# Mutating a nanobody against RNA polymerase subunit epsilon

The target is DNA-directed RNA polymerase subunit epsilon from Streptococcus sanguinis.

Target sequence: MIYKVFYQETKERSPRREKTRALYLEIEAANELEGRIQARKLIEENTPYNIEFIELLSDKHLEYEKESGTFELTEF

Starting nanobody, numbered sequentially along the chain: QVQLVESGGGMVQPGGSLRLSCAASGFTSITLDEHWVRRAPGKGPEWVSTISSNGKYISYADSVEGRFTISRDNAKNTLYLQMNSLKPEDTALYYCAKEAKDESGENYVYWGQGTQVTVSS

Folding the sequences together gives this model.
Amino acid sequence: MIYKVFYQETKERSPRREKTRALYLEIEAANELEGRIQARKLIEENTPYNIEFIELLSDKHLEYEKESGTFELTEF
Amino acid sequence: QVQLVESGGGMVQPGGSLRLSCAASGFTSITLDEHWVRRAPGKGPEWVSTISSNGKYISYADSVEGRFTISRDNAKNTLYLQMNSLKPEDTALYYCAKEAKDESGENYVYWGQGTQVTVSS
């Protein structure tokens, strides 16, 4: 399953003026919610990012992301 | 004591509407995303919808998009699912799920006991 994670880079101070960014994770899980939980854990364990939202990409949305040229899987 | 209690389920005819509620209590930790999940007879859990903790981001499963609406009332600490244009395939036990951090700072998912929705003529 491919999850799109919307996040802000965390600074020592307030994350004011931080732009929302996106990254993509491939997660193997029994269901969508379990995969979301794993995705959050993976980000929290490997980054200081402030997670705003985690979205499971459907096959249709995944195709859209690939066609837009912004798609690249993140690996830790 | 953390508790989630779903309500609002019942029997309706195809094309009908129901509004599910999930009342939350006892949460003293940081609240994360909130979800609706359903389990049809003989099937595994199926994710339905998610709302982010700040309410800015909402997502739906393809099978319900355009028919279901997730919302939250922070004053009542209650999550909602408005279900319109119901189909027999929507028949399931509907659970709310709440991601939160426990006392040690670990992510945990709290579940309600579910409310039954039955769509049949």

Every structure and binding effect here is computed rather than measured in a laboratory.

## L32D and D33E

Are L32D and D33E, in the binder's CDR1 loop, worth making?

Prediction: Probably not; binding is expected to fall slightly.

Originally, binder L32 rests against target R40, and binder D33 forms a salt bridge with it. Two acids might seem to suit an arginine, but the variant has no reliable pose to explain the result. The starting sequence remains the working design.

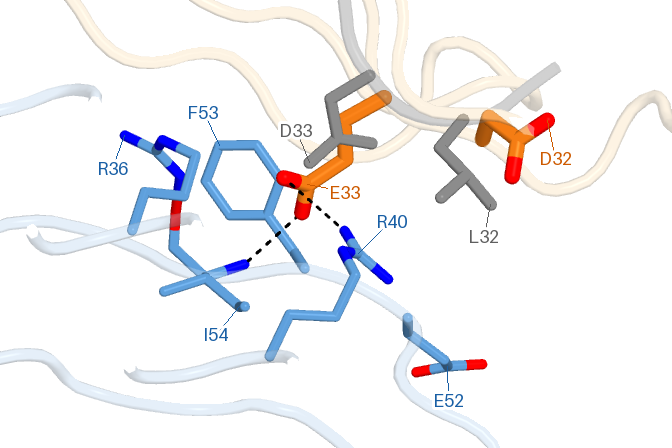
L32D and D33E with target R36, R40, E52 and F53; old side chains are gray, new ones orange and target residues blue. Each close-up shows one of several predicted models, with close polar atoms joined by dashes; only those that persist from model to model count as bonds in the text.

## L32D and N54D

Would pairing L32D with N54D in CDR2 weaken binding?

Prediction: No, this variant should bind better.

Neither new aspartate holds a steady contact, so the benefit seems indirect. Binder D33 gains a salt bridge to target R36, binder K56 gains one to target E52, and binder Y57 meets target F6. Both mutations enter the working design.

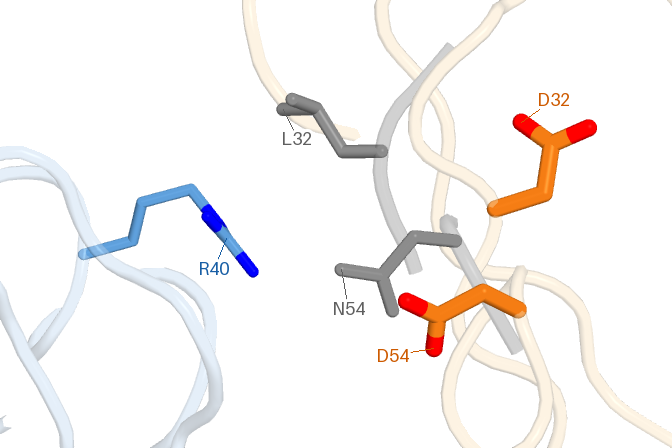
L32D and N54D with target R40.

## D33S and I58W

Should D33S, with I58W in CDR2, bind worse than the working design?

Prediction: No, it should bind about the same.

Serine gives up the salt bridges to target R36 and R40. The nanobody sits differently, its S33 grazing target H61 and its W58 grazing target S58. These faint contacts do not explain the even result. Neither mutation is kept.

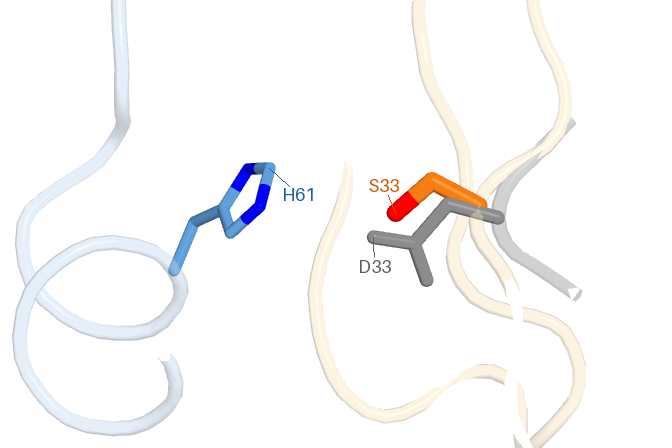
D33S with target H61, the old binder overlaid on the new pose.

## D33S, D54N, I58W and N107Y

Could combining D33S, D54N, I58W and the CDR3 mutation N107Y cost the binder some grip?

Prediction: No, the modelled grip tightens.

Binder S33 hydrogen-bonds to target R36, while binder W58 only brushes target F53. Binder Y107 lies against target R40, where asparagine touched both I37 and R40. Binder N54 has no steady contact, and K101 loses its salt bridge to target E44.

An aromatic ring can suit arginine's flat charged group, but both D54N and N107Y separate this variant from the previous one, so neither earns sole credit. All four mutations carry forward.

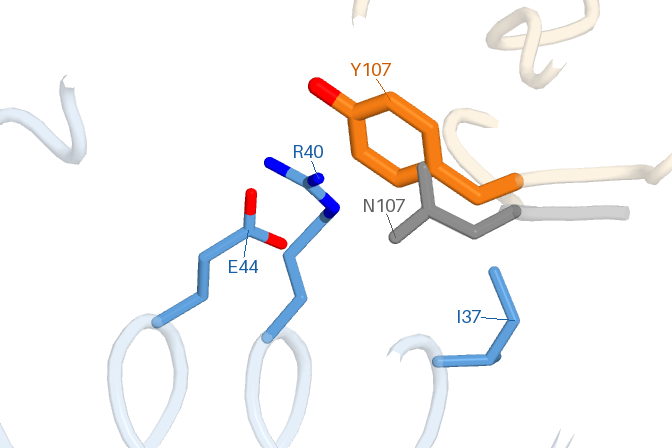
N107Y with target I37, R40 and E44.

## D32W and Y107E

Is it worth introducing D32W and Y107E?

Prediction: Probably not; computed binding falls.

Binder W32 touches target R40 but cannot keep aspartate's salt bridge, and binder E107 contacts target I37 instead of R40. The binder's E99 also loses its bridge to R40. Reduced pairing with that arginine may outweigh the restored bridge from binder K101 to target E44. The working design stands.

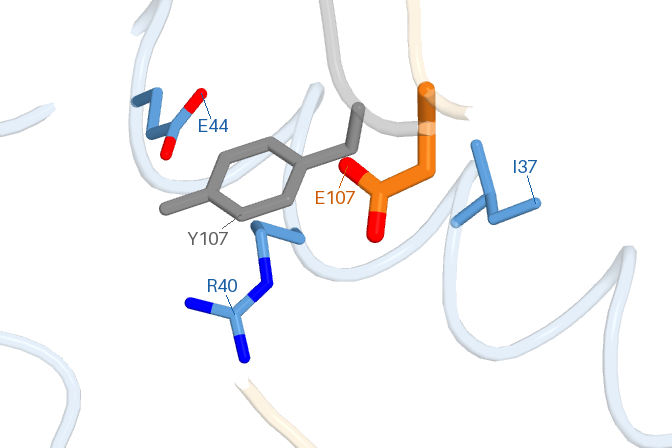
Y107E with target I37, R40 and E44.

## E99I and Y107W

Would the CDR3 variant with E99I and Y107W bind less well?

Prediction: Yes, weaker binding is expected.

Binder E99 bridges R36 and R40 on a target helix, which uncharged isoleucine cannot do. That loss may drive the changed pose, where binder I99 meets target F6 and binder W107 makes a backbone hydrogen bond with target T20. Both mutations are dropped.

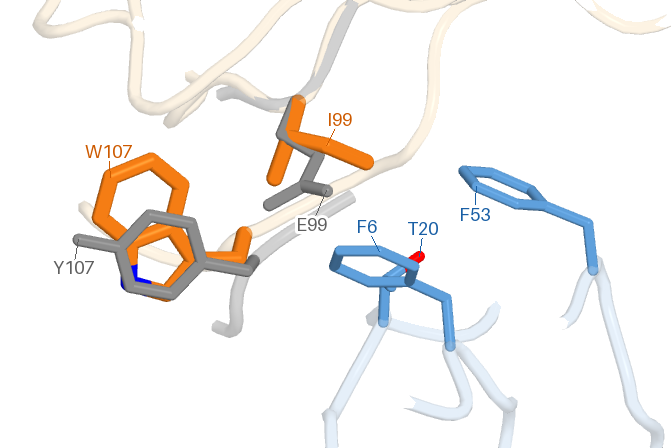
E99I and Y107W with target F6, T20 and F53, the old binder overlaid on the new pose.

## T50Y and Y57W

Should we expect worse binding from T50Y and Y57W in CDR2?

Prediction: Yes, it should be far worse.

Binder T50 and Y57 both lean on F53 in a target strand, and Y57 also touches target F6 and hydrogen-bonds to target E52. Larger rings may crowd this patch, though without a dependable pose that is conjecture. Neither is kept.

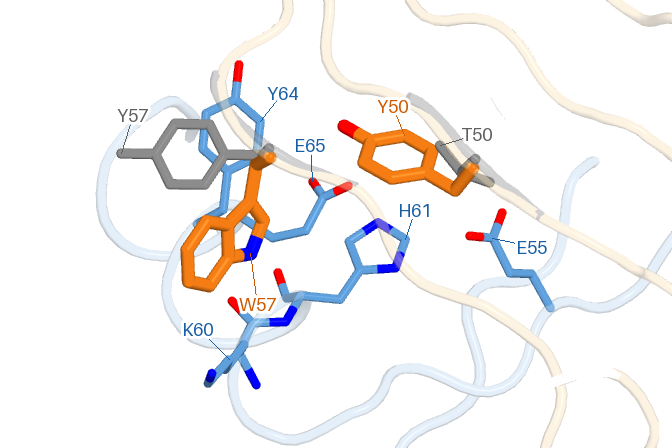
T50Y and Y57W with target E55, K60, H61 and Y64, the old binder overlaid on the new pose.

## S52I and E99Q

Could S52I in CDR2, together with E99Q, loosen the binder's hold?

Prediction: Yes, the modelled hold loosens greatly.

The pose changes: binder residue 52 leaves target F53 for H61 and Y64, while binder Q99 hydrogen-bonds to target K4 and touches F6. Glutamine is roughly glutamate's size, suggesting that charge matters here, although S52I may share the blame. The working design stays.

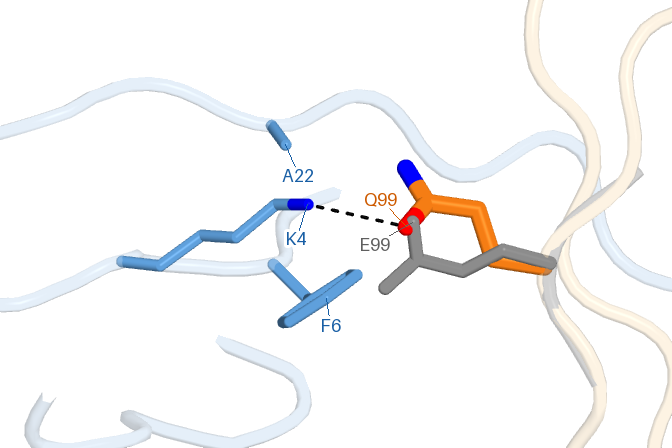
E99Q with target K4, F6 and A22, the old binder overlaid on the new pose.

## D32L, K56R, W58T and Y107T

Are D32L, K56R, W58T and Y107T worthwhile together?

Prediction: Not for binding; little change is expected.

Binder R56 preserves the positive charge facing target E52. At target R40, binder L32 keeps contact without a salt bridge, and binder T107 scarcely reaches. New contacts may compensate: binder K101 pairs with target E44, and binder S59 meets target F53. The variant is set aside.

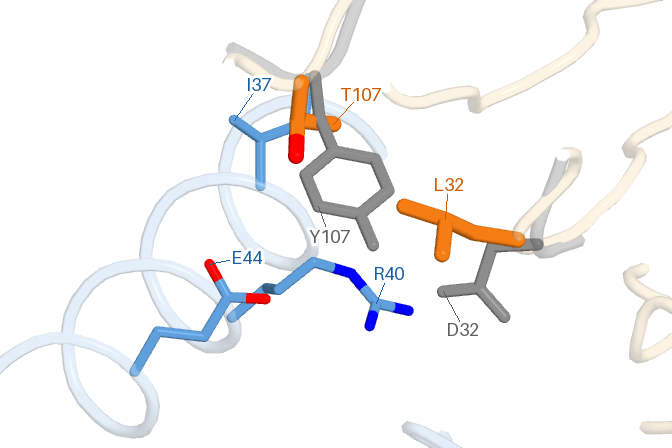
Y107T and D32L with target I37, R40 and E44.

## S33Y, H35Y, A97V and V109L

Would S33Y and H35Y in CDR1, plus A97V and V109L in CDR3, reduce binding?

Prediction: Yes, the variant should bind less well.

The original residues face the target helix at L33, R36 and I37. Every replacement is bulkier, perhaps too bulky to fit. The nanobody shifts, bringing its Y33 to target H61, Y64 and E65, and its Y35 and L109 to target F6 and F53. None carries forward.

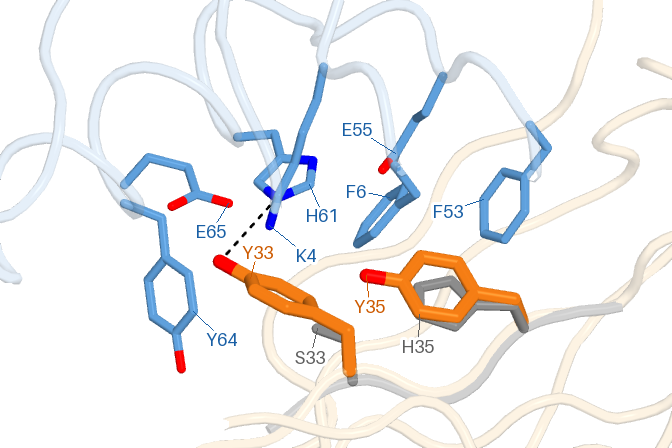
S33Y and H35Y with target F6, F53, H61 and Y64, the old binder overlaid on the new pose.

## W58T and Y107T

Should W58T and Y107T alone bind worse than the working design?

Prediction: Yes, computed binding is worse.

In a different pose, binder T107 leaves target R40 for a backbone hydrogen bond with T20, and binder T58 trades target F53 for one with S58. Both threonines were tolerated alongside D32L and K56R, so their effect seems to depend on context. They are not adopted.

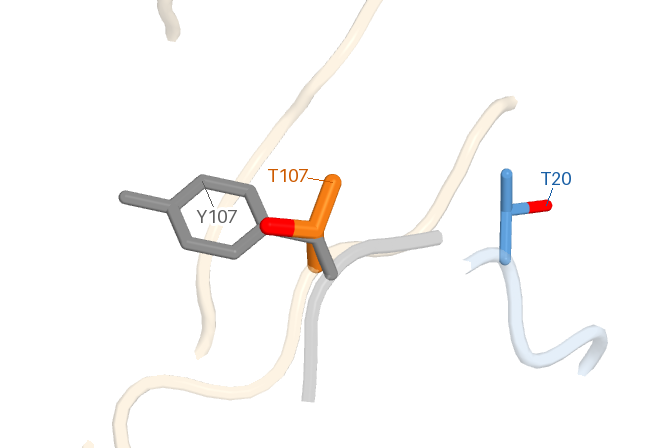
Y107T with target T20, the old binder overlaid on the new pose.

## K56R, W58T, K101R and E106N

Might K56R and W58T, with K101R and E106N in CDR3, cost some grip?

Prediction: Yes, the predicted grip loosens.

Binder R101 forms a salt bridge with target E44 but brings positive charge close to target R40. Binder residue 56 loses its bridge to target E52, while binder T58 and N106 make little or no contact. Repulsion and the lost bridge are plausible causes. The working design is unchanged.

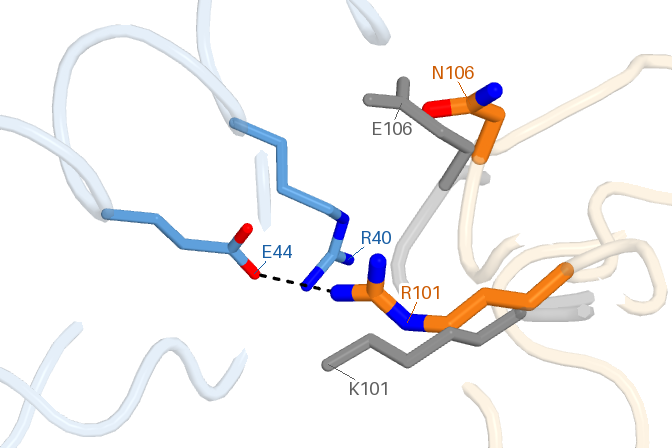
K101R and E106N with target R40 and E44.

## I51W, S59A, A97L and E99I

Is it worth combining I51W and S59A in CDR2 with A97L and E99I?

Prediction: Probably not; binding is expected to drop.

Binder W51 and A59 have no steady partners, and binder L97 and I99 settle against target F53 in another pose. Losing glutamate's bridges to target R36 and R40 is again a likely contributor. All four are discarded.

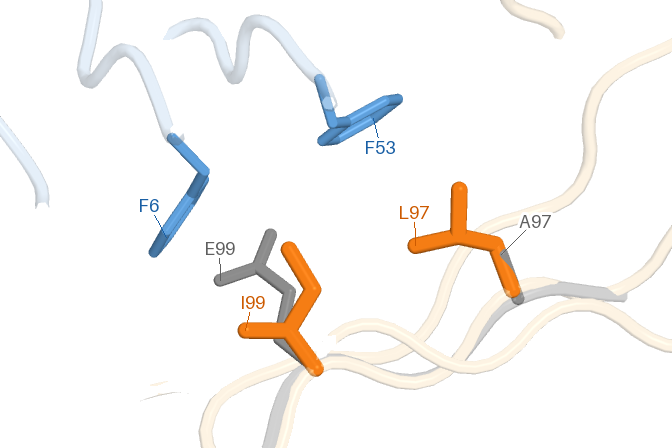
E99I and A97L with target F6 and F53, the old binder overlaid on the new pose.

## D32L and W58T

Would a variant with just D32L and W58T bind less well?

Prediction: Yes, it should bind more weakly.

Binder L32 touches target R40 without aspartate's salt bridge, and binder T58 grazes target F53 as tryptophan did. Binder S33 loses its hydrogen bond to target R36, but binder K101 regains target E44. These mixed changes offer no clear cause. Neither mutation is retained.

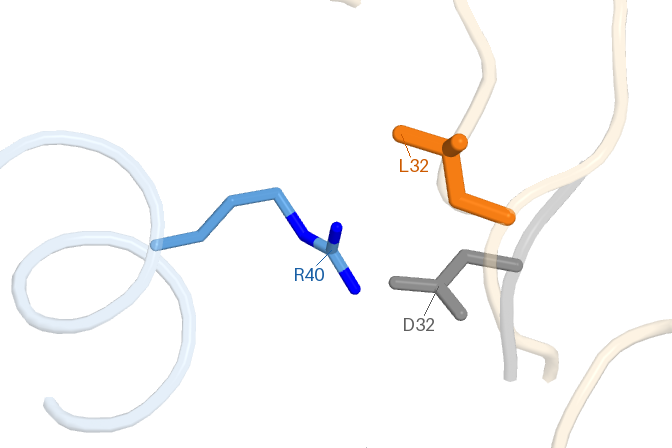
D32L with target R40.

## D32L and E34D

Should the CDR1 pair D32L and E34D bind worse than the working design?

Prediction: No, it should bind better.

Binder L32 again gives up the salt bridge but stays against target R40, and binder residue 34 has no steady contact before or after. Elsewhere, binder E99 adds packing against target R40, binder K101 bridges to target E44, and binder Y107 reaches target K41. The shorter D34 may help CDR3 settle, though no variant isolates it. Both mutations are kept.

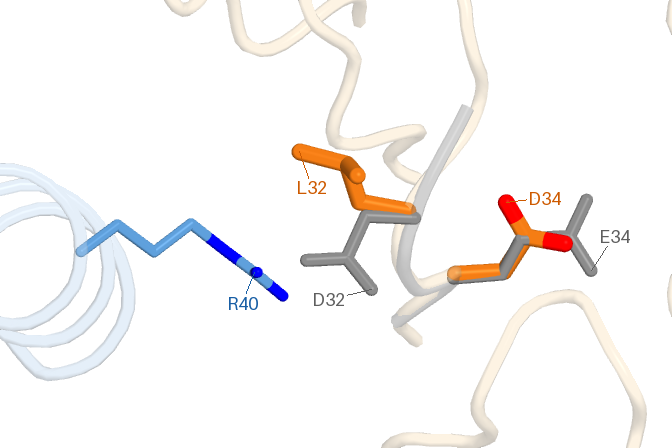
D32L and E34D with target R40.

## The resulting design: D33S, E34D, I58W and N107Y

This last variant is the best overall. It is predicted to bind far better than the start, with moderate confidence in its interface.

Final sequence: QVQLVESGGGMVQPGGSLRLSCAASGFTSITLSDHWVRRAPGKGPEWVSTISSNGKYWSYADSVEGRFTISRDNAKNTLYLQMNSLKPEDTALYYCAKEAKDESGEYYVYWGQGTQVTVSS

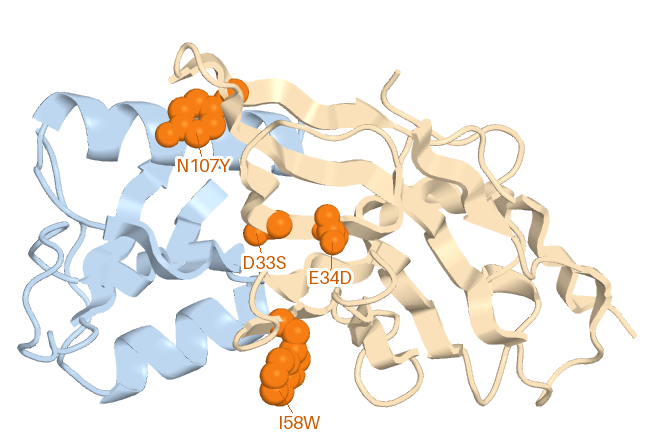
The final complex, with the target pale blue, the binder pale orange and side chains that differ from the start as orange spheres.

## What this target wants

The predictions favor a binder that engages the target helix bearing R36 and R40. Binder position 99 suits an acid that reaches both arginines: every variant replacing E99 fares worse, though always alongside other mutations. Around it, the best design uses a small hydrogen-bonding S33, a hydrophobic L32, a positive K101 opposite target E44, and an aromatic Y107 that spans target I37, R40 and K41 and hydrogen-bonds to E44.

Binder H35, V109 and W111 cover the helix's hydrophobic L33 and I37. On the neighboring target strand, F53 is met by the binder's compact T50 and S52 and aromatic Y57.

The predictions argue against enlarging several residues at either patch, removing the charge at binder position 99, or bringing another arginine close to target R40.